# Shaping a minibinder against a GatB-related protein

The binder covers a mostly helical surface of its target, an Akkermansiaceae protein related to aspartyl/glutamyl-tRNA amidotransferase subunit B. Methionine and leucine side chains lie there among lysines and arginines, mixing oily patches with positive charge.

The target sequence is: MNAISDTLVEEMKTAMRAKDTVALNALRALKTALTNASIAKGNLHAELDENETVAVVRKQIKQRVDAAEQYRAANREDLSSKEEAEIKVLSAFLPAEMSEEEVKAVLEQVVAETGASGKKDMGRVMKAMQERTDGRAPGKLLAQLVGARLA

The starting 92-residue minibinder is: SDDDDDDEAFEEIVELLSELFNSAEDPDEIVDRMYRILRILRRHGLITRREARKAERAVEEAKEAAKKGDLIEMYRNMMVFIDVVFQAMMRR

The binder's first helix lies along target M12, K13, M16 and R17, while its fourth helix reaches target L24, R28, T35 and I39. Each step changes the binder and is compared with the current lead, the best design so far. Nothing here is measured in a lab: every structure and every effect comes from computational prediction.

## The first helix and its neighbours

Binder F21, in the first helix, rests against target L8, M12 and K31, and L71, in the fourth, grazes target L44. Is F21E/L71E an improvement over the starting design? Yes, it is predicted to bind better and becomes the current lead. E21 gives up L8 but keeps M12 and a backbone hydrogen bond to K31, and adds a salt bridge to target R28. E71 settles against L44. Negative charge may suit this basic surface, though neither change can be credited alone.

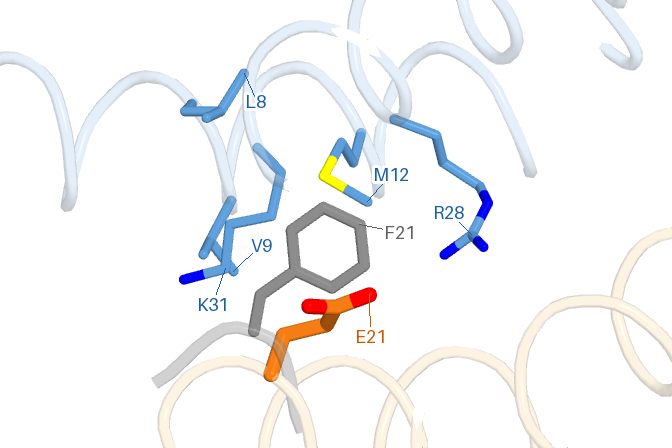
F21E near target L8, M12, R28 and K31, with the old side chain in gray, the new one in orange and target residues in blue. Throughout, dashed lines are the polar contacts of just the one model drawn; the text counts only contacts that most of the models share.

Binder S18 lies against target K13. Where does S18A stand relative to the current lead? It is ahead in predicted binding and is carried forward. Alanine keeps the same contact. It favors a helix more than serine does, and its methyl group probably suits the hydrocarbon stem of the lysine.

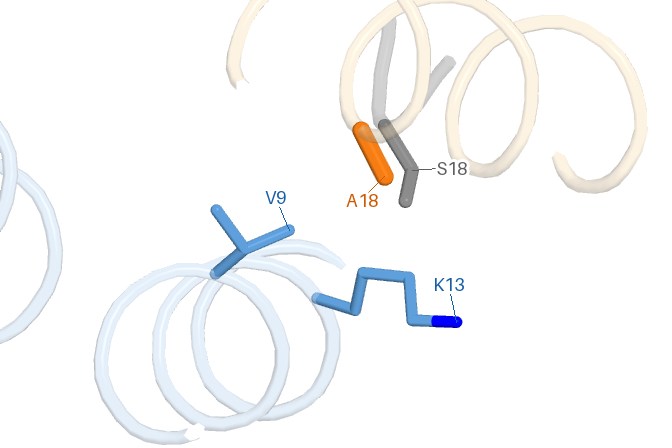
S18A beside target V9 and K13.

Binder S23, in the loop after the first helix, has no lasting contact with the target. Does S23D make a stronger binder or a weaker one? Neither, as predicted binding is about the same, and serine stays. The aspartate finds no steady partner either.

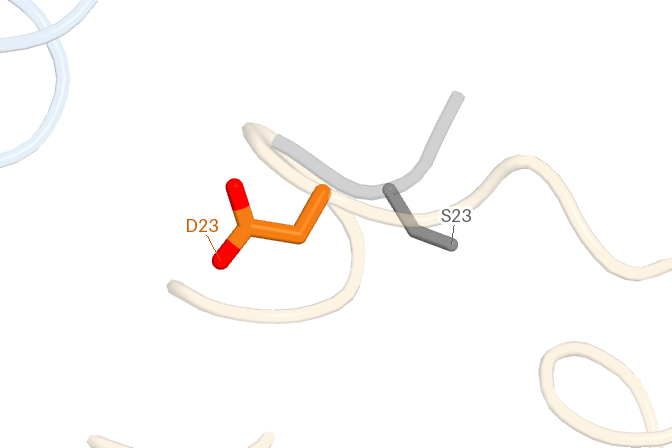
S23D, with no target residue close enough to draw.

Binder A18 touches target K13, and E21 touches target M12 and K31. Does A18L/E21D loosen the binder's hold? Yes, the predicted hold is greatly reduced. L18 now reaches M12 as well as K13, while the shorter D21 loses M12 and the backbone hydrogen bond to K31. Crowding at 18, lost reach at 21 or both could be responsible.

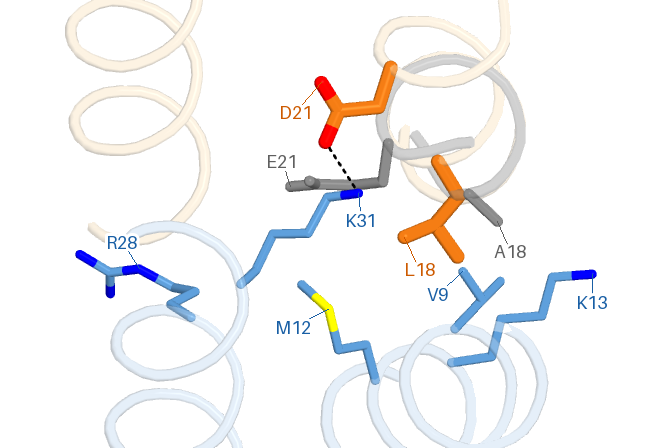
A18L/E21D among target V9, M12, K13, R28 and K31.

Binder E15 forms salt bridges with target K13 and R17, one helical turn from A18 and its K13 contact. Is E15L/A18L an improvement? No, it is a large predicted setback. The model cannot place this binder with confidence, so there are no new contacts to read. Leucine cannot replace those salt bridges, and extra bulk at 18 may add to the trouble.

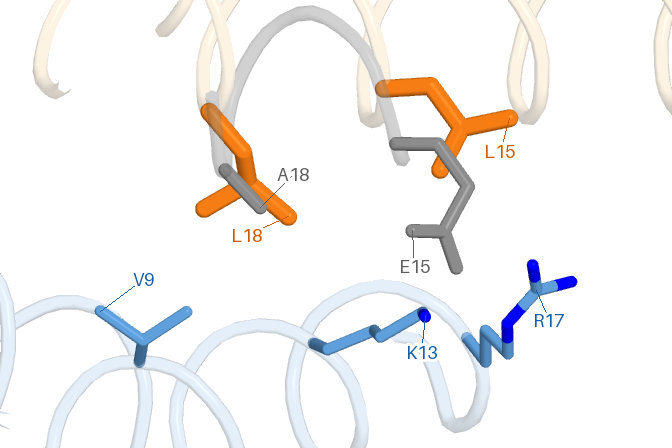
E15L/A18L with target V9, K13 and R17.

Binder N22, just past the first helix, leans on target V9. Where does N22E stand? It is level with the current lead in predicted binding and is not kept. Glutamate makes the same contact, and valine offers its charge nothing to pair with.

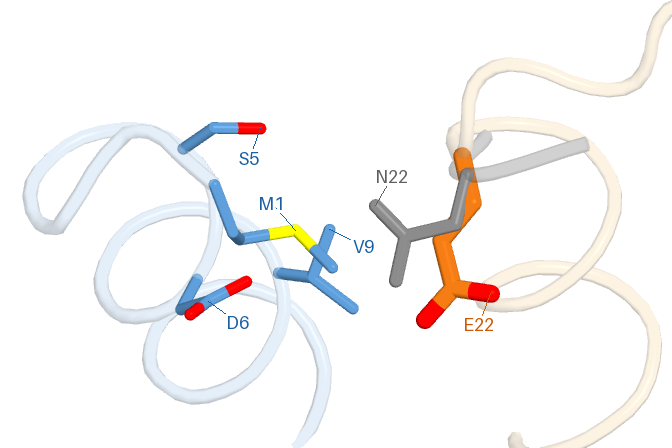
N22E near target M1, S5, D6 and V9.

## The fourth helix and the contact with target R17

In the binder's fourth helix, I82 brushes target R28 and F86 sits against target L24. Is I82F/F86R a stronger binder or a weaker one? It is predicted to be weaker. F82 makes no lasting contact, while R86 keeps L24 and adds a hydrogen bond to target N25. A positive charge may be unwelcome between an oily patch and R28, although the change at 82 could also contribute.

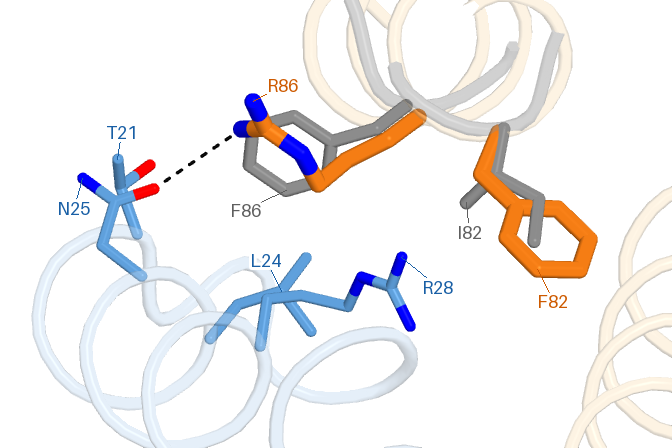
I82F/F86R facing target T21, L24, N25 and R28.

Binder E11, in the first helix, forms a salt bridge with target R17, and F86 contacts target L24. Does E11D/F86W reduce the hold? Yes, the predicted hold is weaker. D11 retains the salt bridge, and W86 touches target M16 as well as L24, so the contacts do not explain the loss. The shorter acid or the larger ring may simply fit less comfortably.

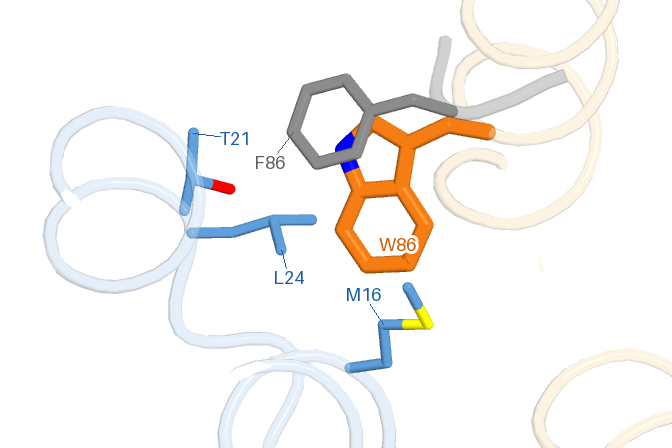
F86W beside target M16, T21 and L24.

Binder E11 pairs with target R17, while E21 lies on target M12 and K31. Is E11G/E21S an improvement? No, predicted binding is far worse. G11 loses the target altogether, and S21 retains only the backbone hydrogen bond to K31. Binder M90 also slips off target T21. Stripping two interface side chains probably explains the drop, and glycine may unsettle the helix too.

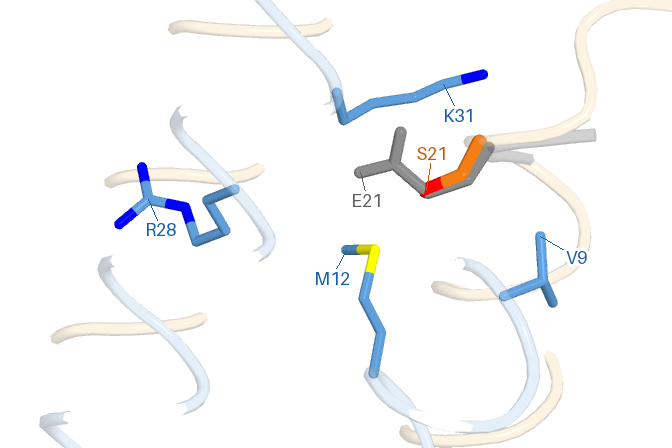
E21S near target V9, M12, R28 and K31.

Binder K54 sits in the third helix and makes no regular contact with the target. Where does K54Q stand? It is level in the prediction, and the current lead is unchanged. Glutamine also stays clear of the target, so removing this charge appears to matter little.

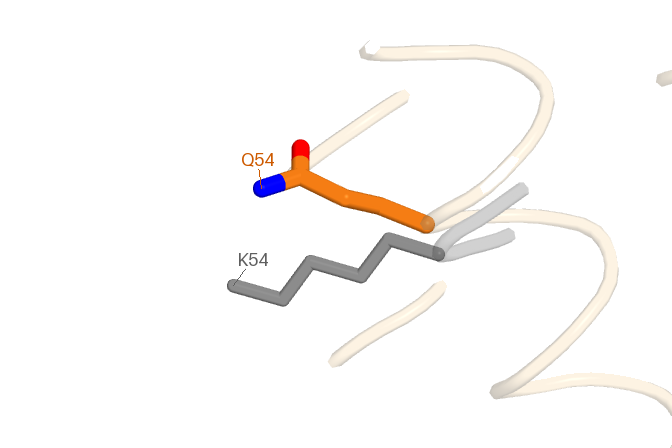
K54Q, with no target residue within drawing range.

Binder E11 supplies a negative partner for target R17. Does E11M make a stronger binder or a weaker one? The prediction is a weaker one. Methionine still lies against R17 but cannot form a salt bridge. As the only change here, it suggests that the charge pairing is worth more than simple contact.

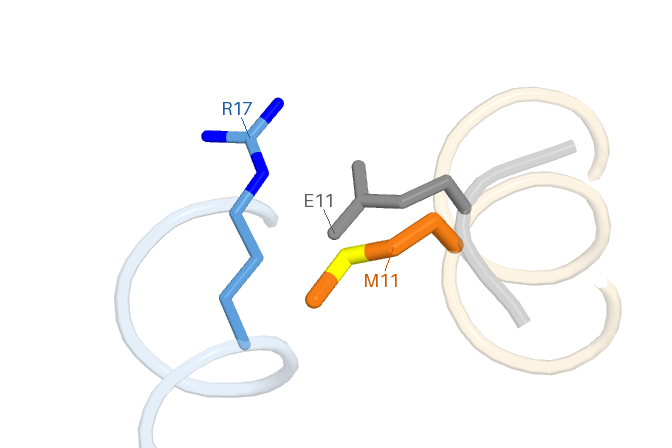
E11M beside target R17.

Binder M79 only skims target R28 and T32, and I82 skims R28. Does M79I/I82Y reduce the hold? No, the predicted hold is about the same, and neither change is kept. I79 grazes T32 and Y82 grazes R28. Both positions seem too marginal for these swaps to count.

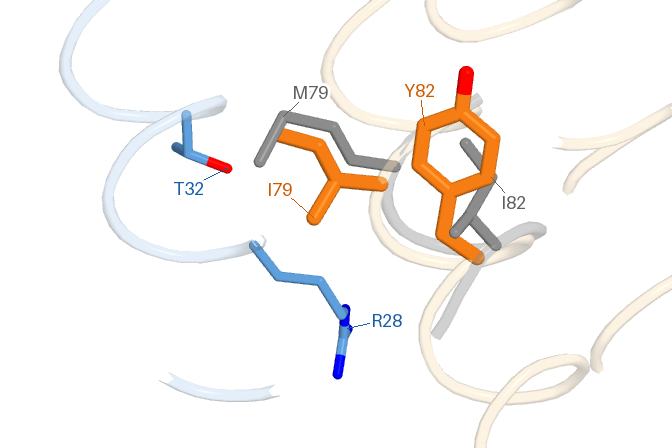
M79I/I82Y near target R28 and T32.

## Around target M12 and M16

Binder E21 contacts target M12 and K31, and F86 contacts target L24. Is E21Y/F86L an improvement? Yes, it is predicted to bind better, and both changes enter the current lead. Y21 keeps the M12 and K31 contacts, including the backbone hydrogen bond, and forms a hydrogen bond with target R28. L86 fits against target M16, L24 and R28.

Tyrosine offers both a ring for packing and a polar tip for the arginine, while leucine may nestle more easily than phenylalanine. How the gain divides between them is unknown.

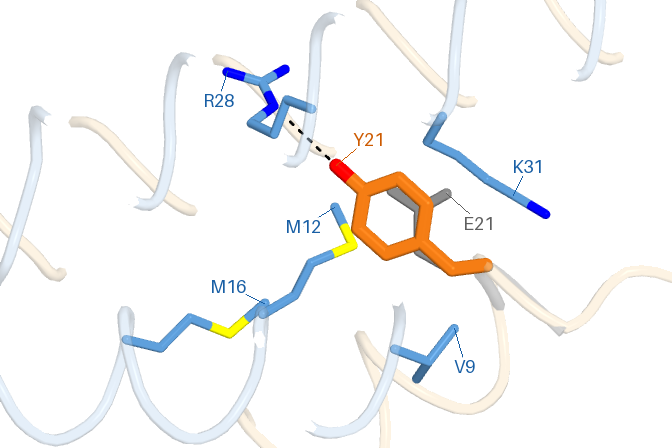
E21Y among target V9, M12, M16, R28 and K31.

Binder A18 rests on target K13, and M89, late in the fourth helix, lightly touches target K19. Where does A18W/M89E stand? It is far behind in predicted binding. W18 spreads across target M12, K13, M16 and L24, and E89 contacts M16 and makes a backbone hydrogen bond to K19. Meanwhile, binder Y21 loses its hydrogen bond to R28, and binder R92 loses its own to K19.

The big ring may wedge the partners out of register. Every enlargement tried at 18 accompanies a large predicted loss, though always with a second change.

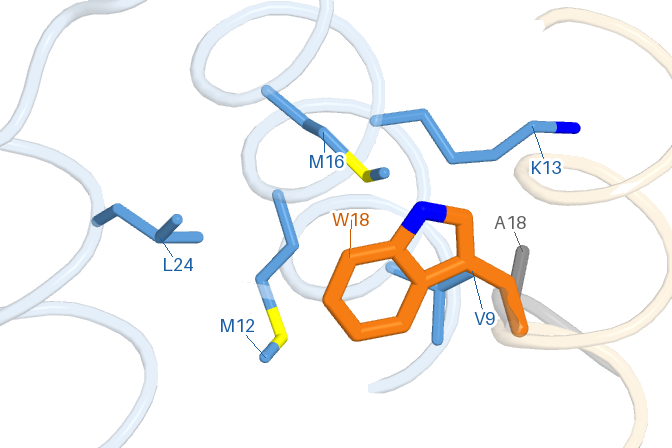
A18W against target V9, M12, K13, M16 and L24.

## The loops and the side facing target R28 and K31

In the current lead, binder S23 just brushes target H45. Does S23D make a stronger or a weaker binder in this setting? Neither, as it is predicted to bind equivalently, and it is not adopted. Aspartate has no lasting contact, and the faint touch it replaces seems dispensable.

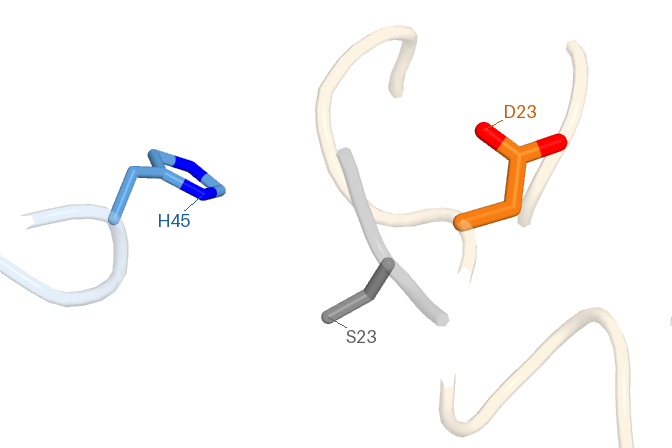
S23D near target H45.

Binder D3, in the acidic opening loop, has no settled target contact, while S23 grazes target H45. Does D3A/S23D reduce the hold? No, the predicted hold is essentially unaffected, and the current lead stays. A3 remains unengaged, but D23 now forms a salt bridge with target K31. An exposed charge pair competes with water, which may be why it brings no clear gain.

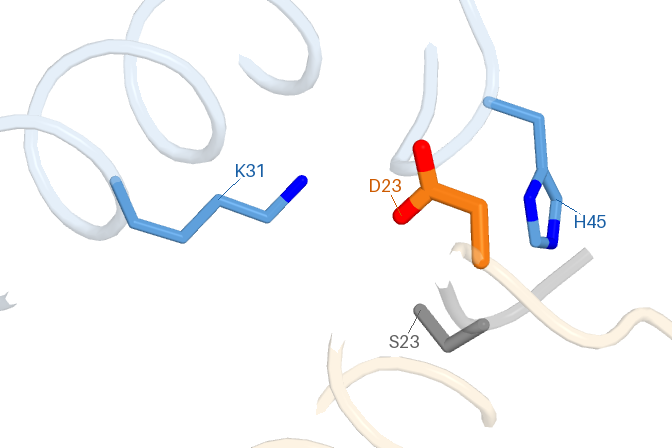
S23D with target K31 and H45.

Binder Y21 lies on target M12 and K31 and has hydrogen bonds to R28 and K31. At the binder's tail, R92 has a backbone hydrogen bond to target K19. Is Y21F/R92K an improvement? No, predicted binding is worse. F21 packs against target L8, M12, R28 and K31 but loses both hydrogen bonds, and K92 lets go of the target. The lost polar contacts probably outweigh the wider packing, although either change could be the main cause.

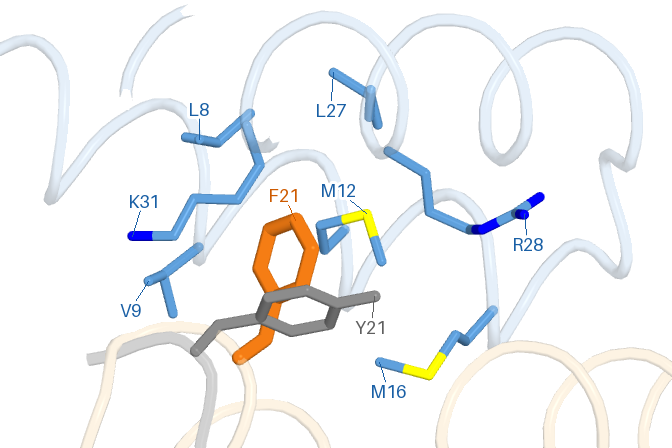
Y21F among target L8, M12, M16, L27, R28 and K31.

Binder M79 makes only glancing contact with target R28. Where does M79L stand? It is level in predicted binding, so methionine stays. Leucine skims R28 and target T32, again suggesting a position that tolerates similar oily side chains.

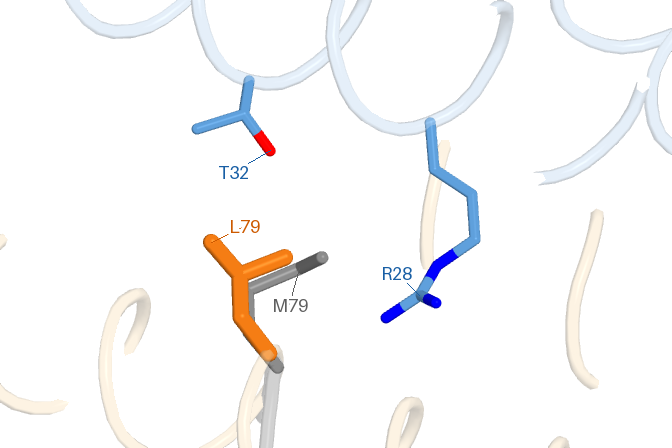
M79L near target R28 and T32.

## What this target wants

The best design overall comes from the E21Y/F86L step and differs from the start by S18A/F21Y/L71E/F86L. It is predicted to bind far better than the starting design, with a confidently modelled interface.

Its sequence is: SDDDDDDEAFEEIVELLAELYNSAEDPDEIVDRMYRILRILRRHGLITRREARKAERAVEEAKEAAKKGDEIEMYRNMMVFIDVVLQAMMRR

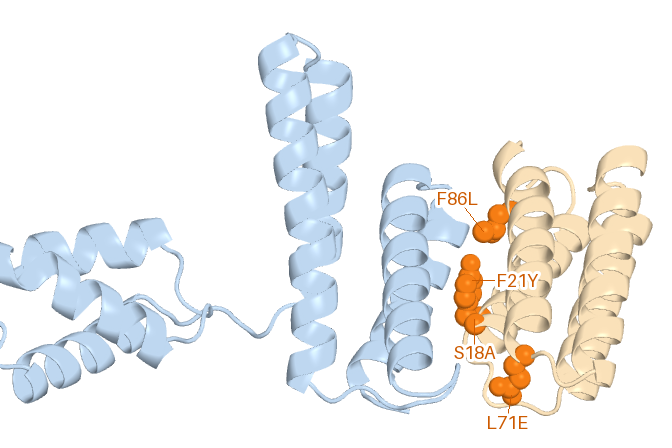
The whole final complex, with the target in pale blue, the binder in pale orange and side chains that differ from the start as orange spheres.

The predictions favor an oily center flanked by partners for the target's positive charges. Binder F10, V14, L17, L86 and M90 surround target M16, and the last two also cover target L24. Leucine at 86 belongs to the best combination, whereas the variants with arginine or tryptophan there fall behind.

Along the first helix, they favor glutamate at 11 and 15, facing target R17 and K13, with the clearest evidence at 11. Position 18 does best with a small alanine. Position 21 appears to suit tyrosine, which reaches target M12 and K31 while hydrogen bonding to R28.

Binder E71, I72 and Y75 cover the patch formed by target T35, I39 and L44. Binder D83 pairs with target R28, and R92 contacts target K19. Of these, only 71 and 92 are varied, and never alone, so their roles rest mainly on modelled contacts.

The predictions argue against bulk at 18, short side chains at 21 and removal of the acids facing target R17. The swaps tried at binder positions 3, 22, 23, 54 and 79 make little computed difference, and an added contact does not by itself mean better predicted binding.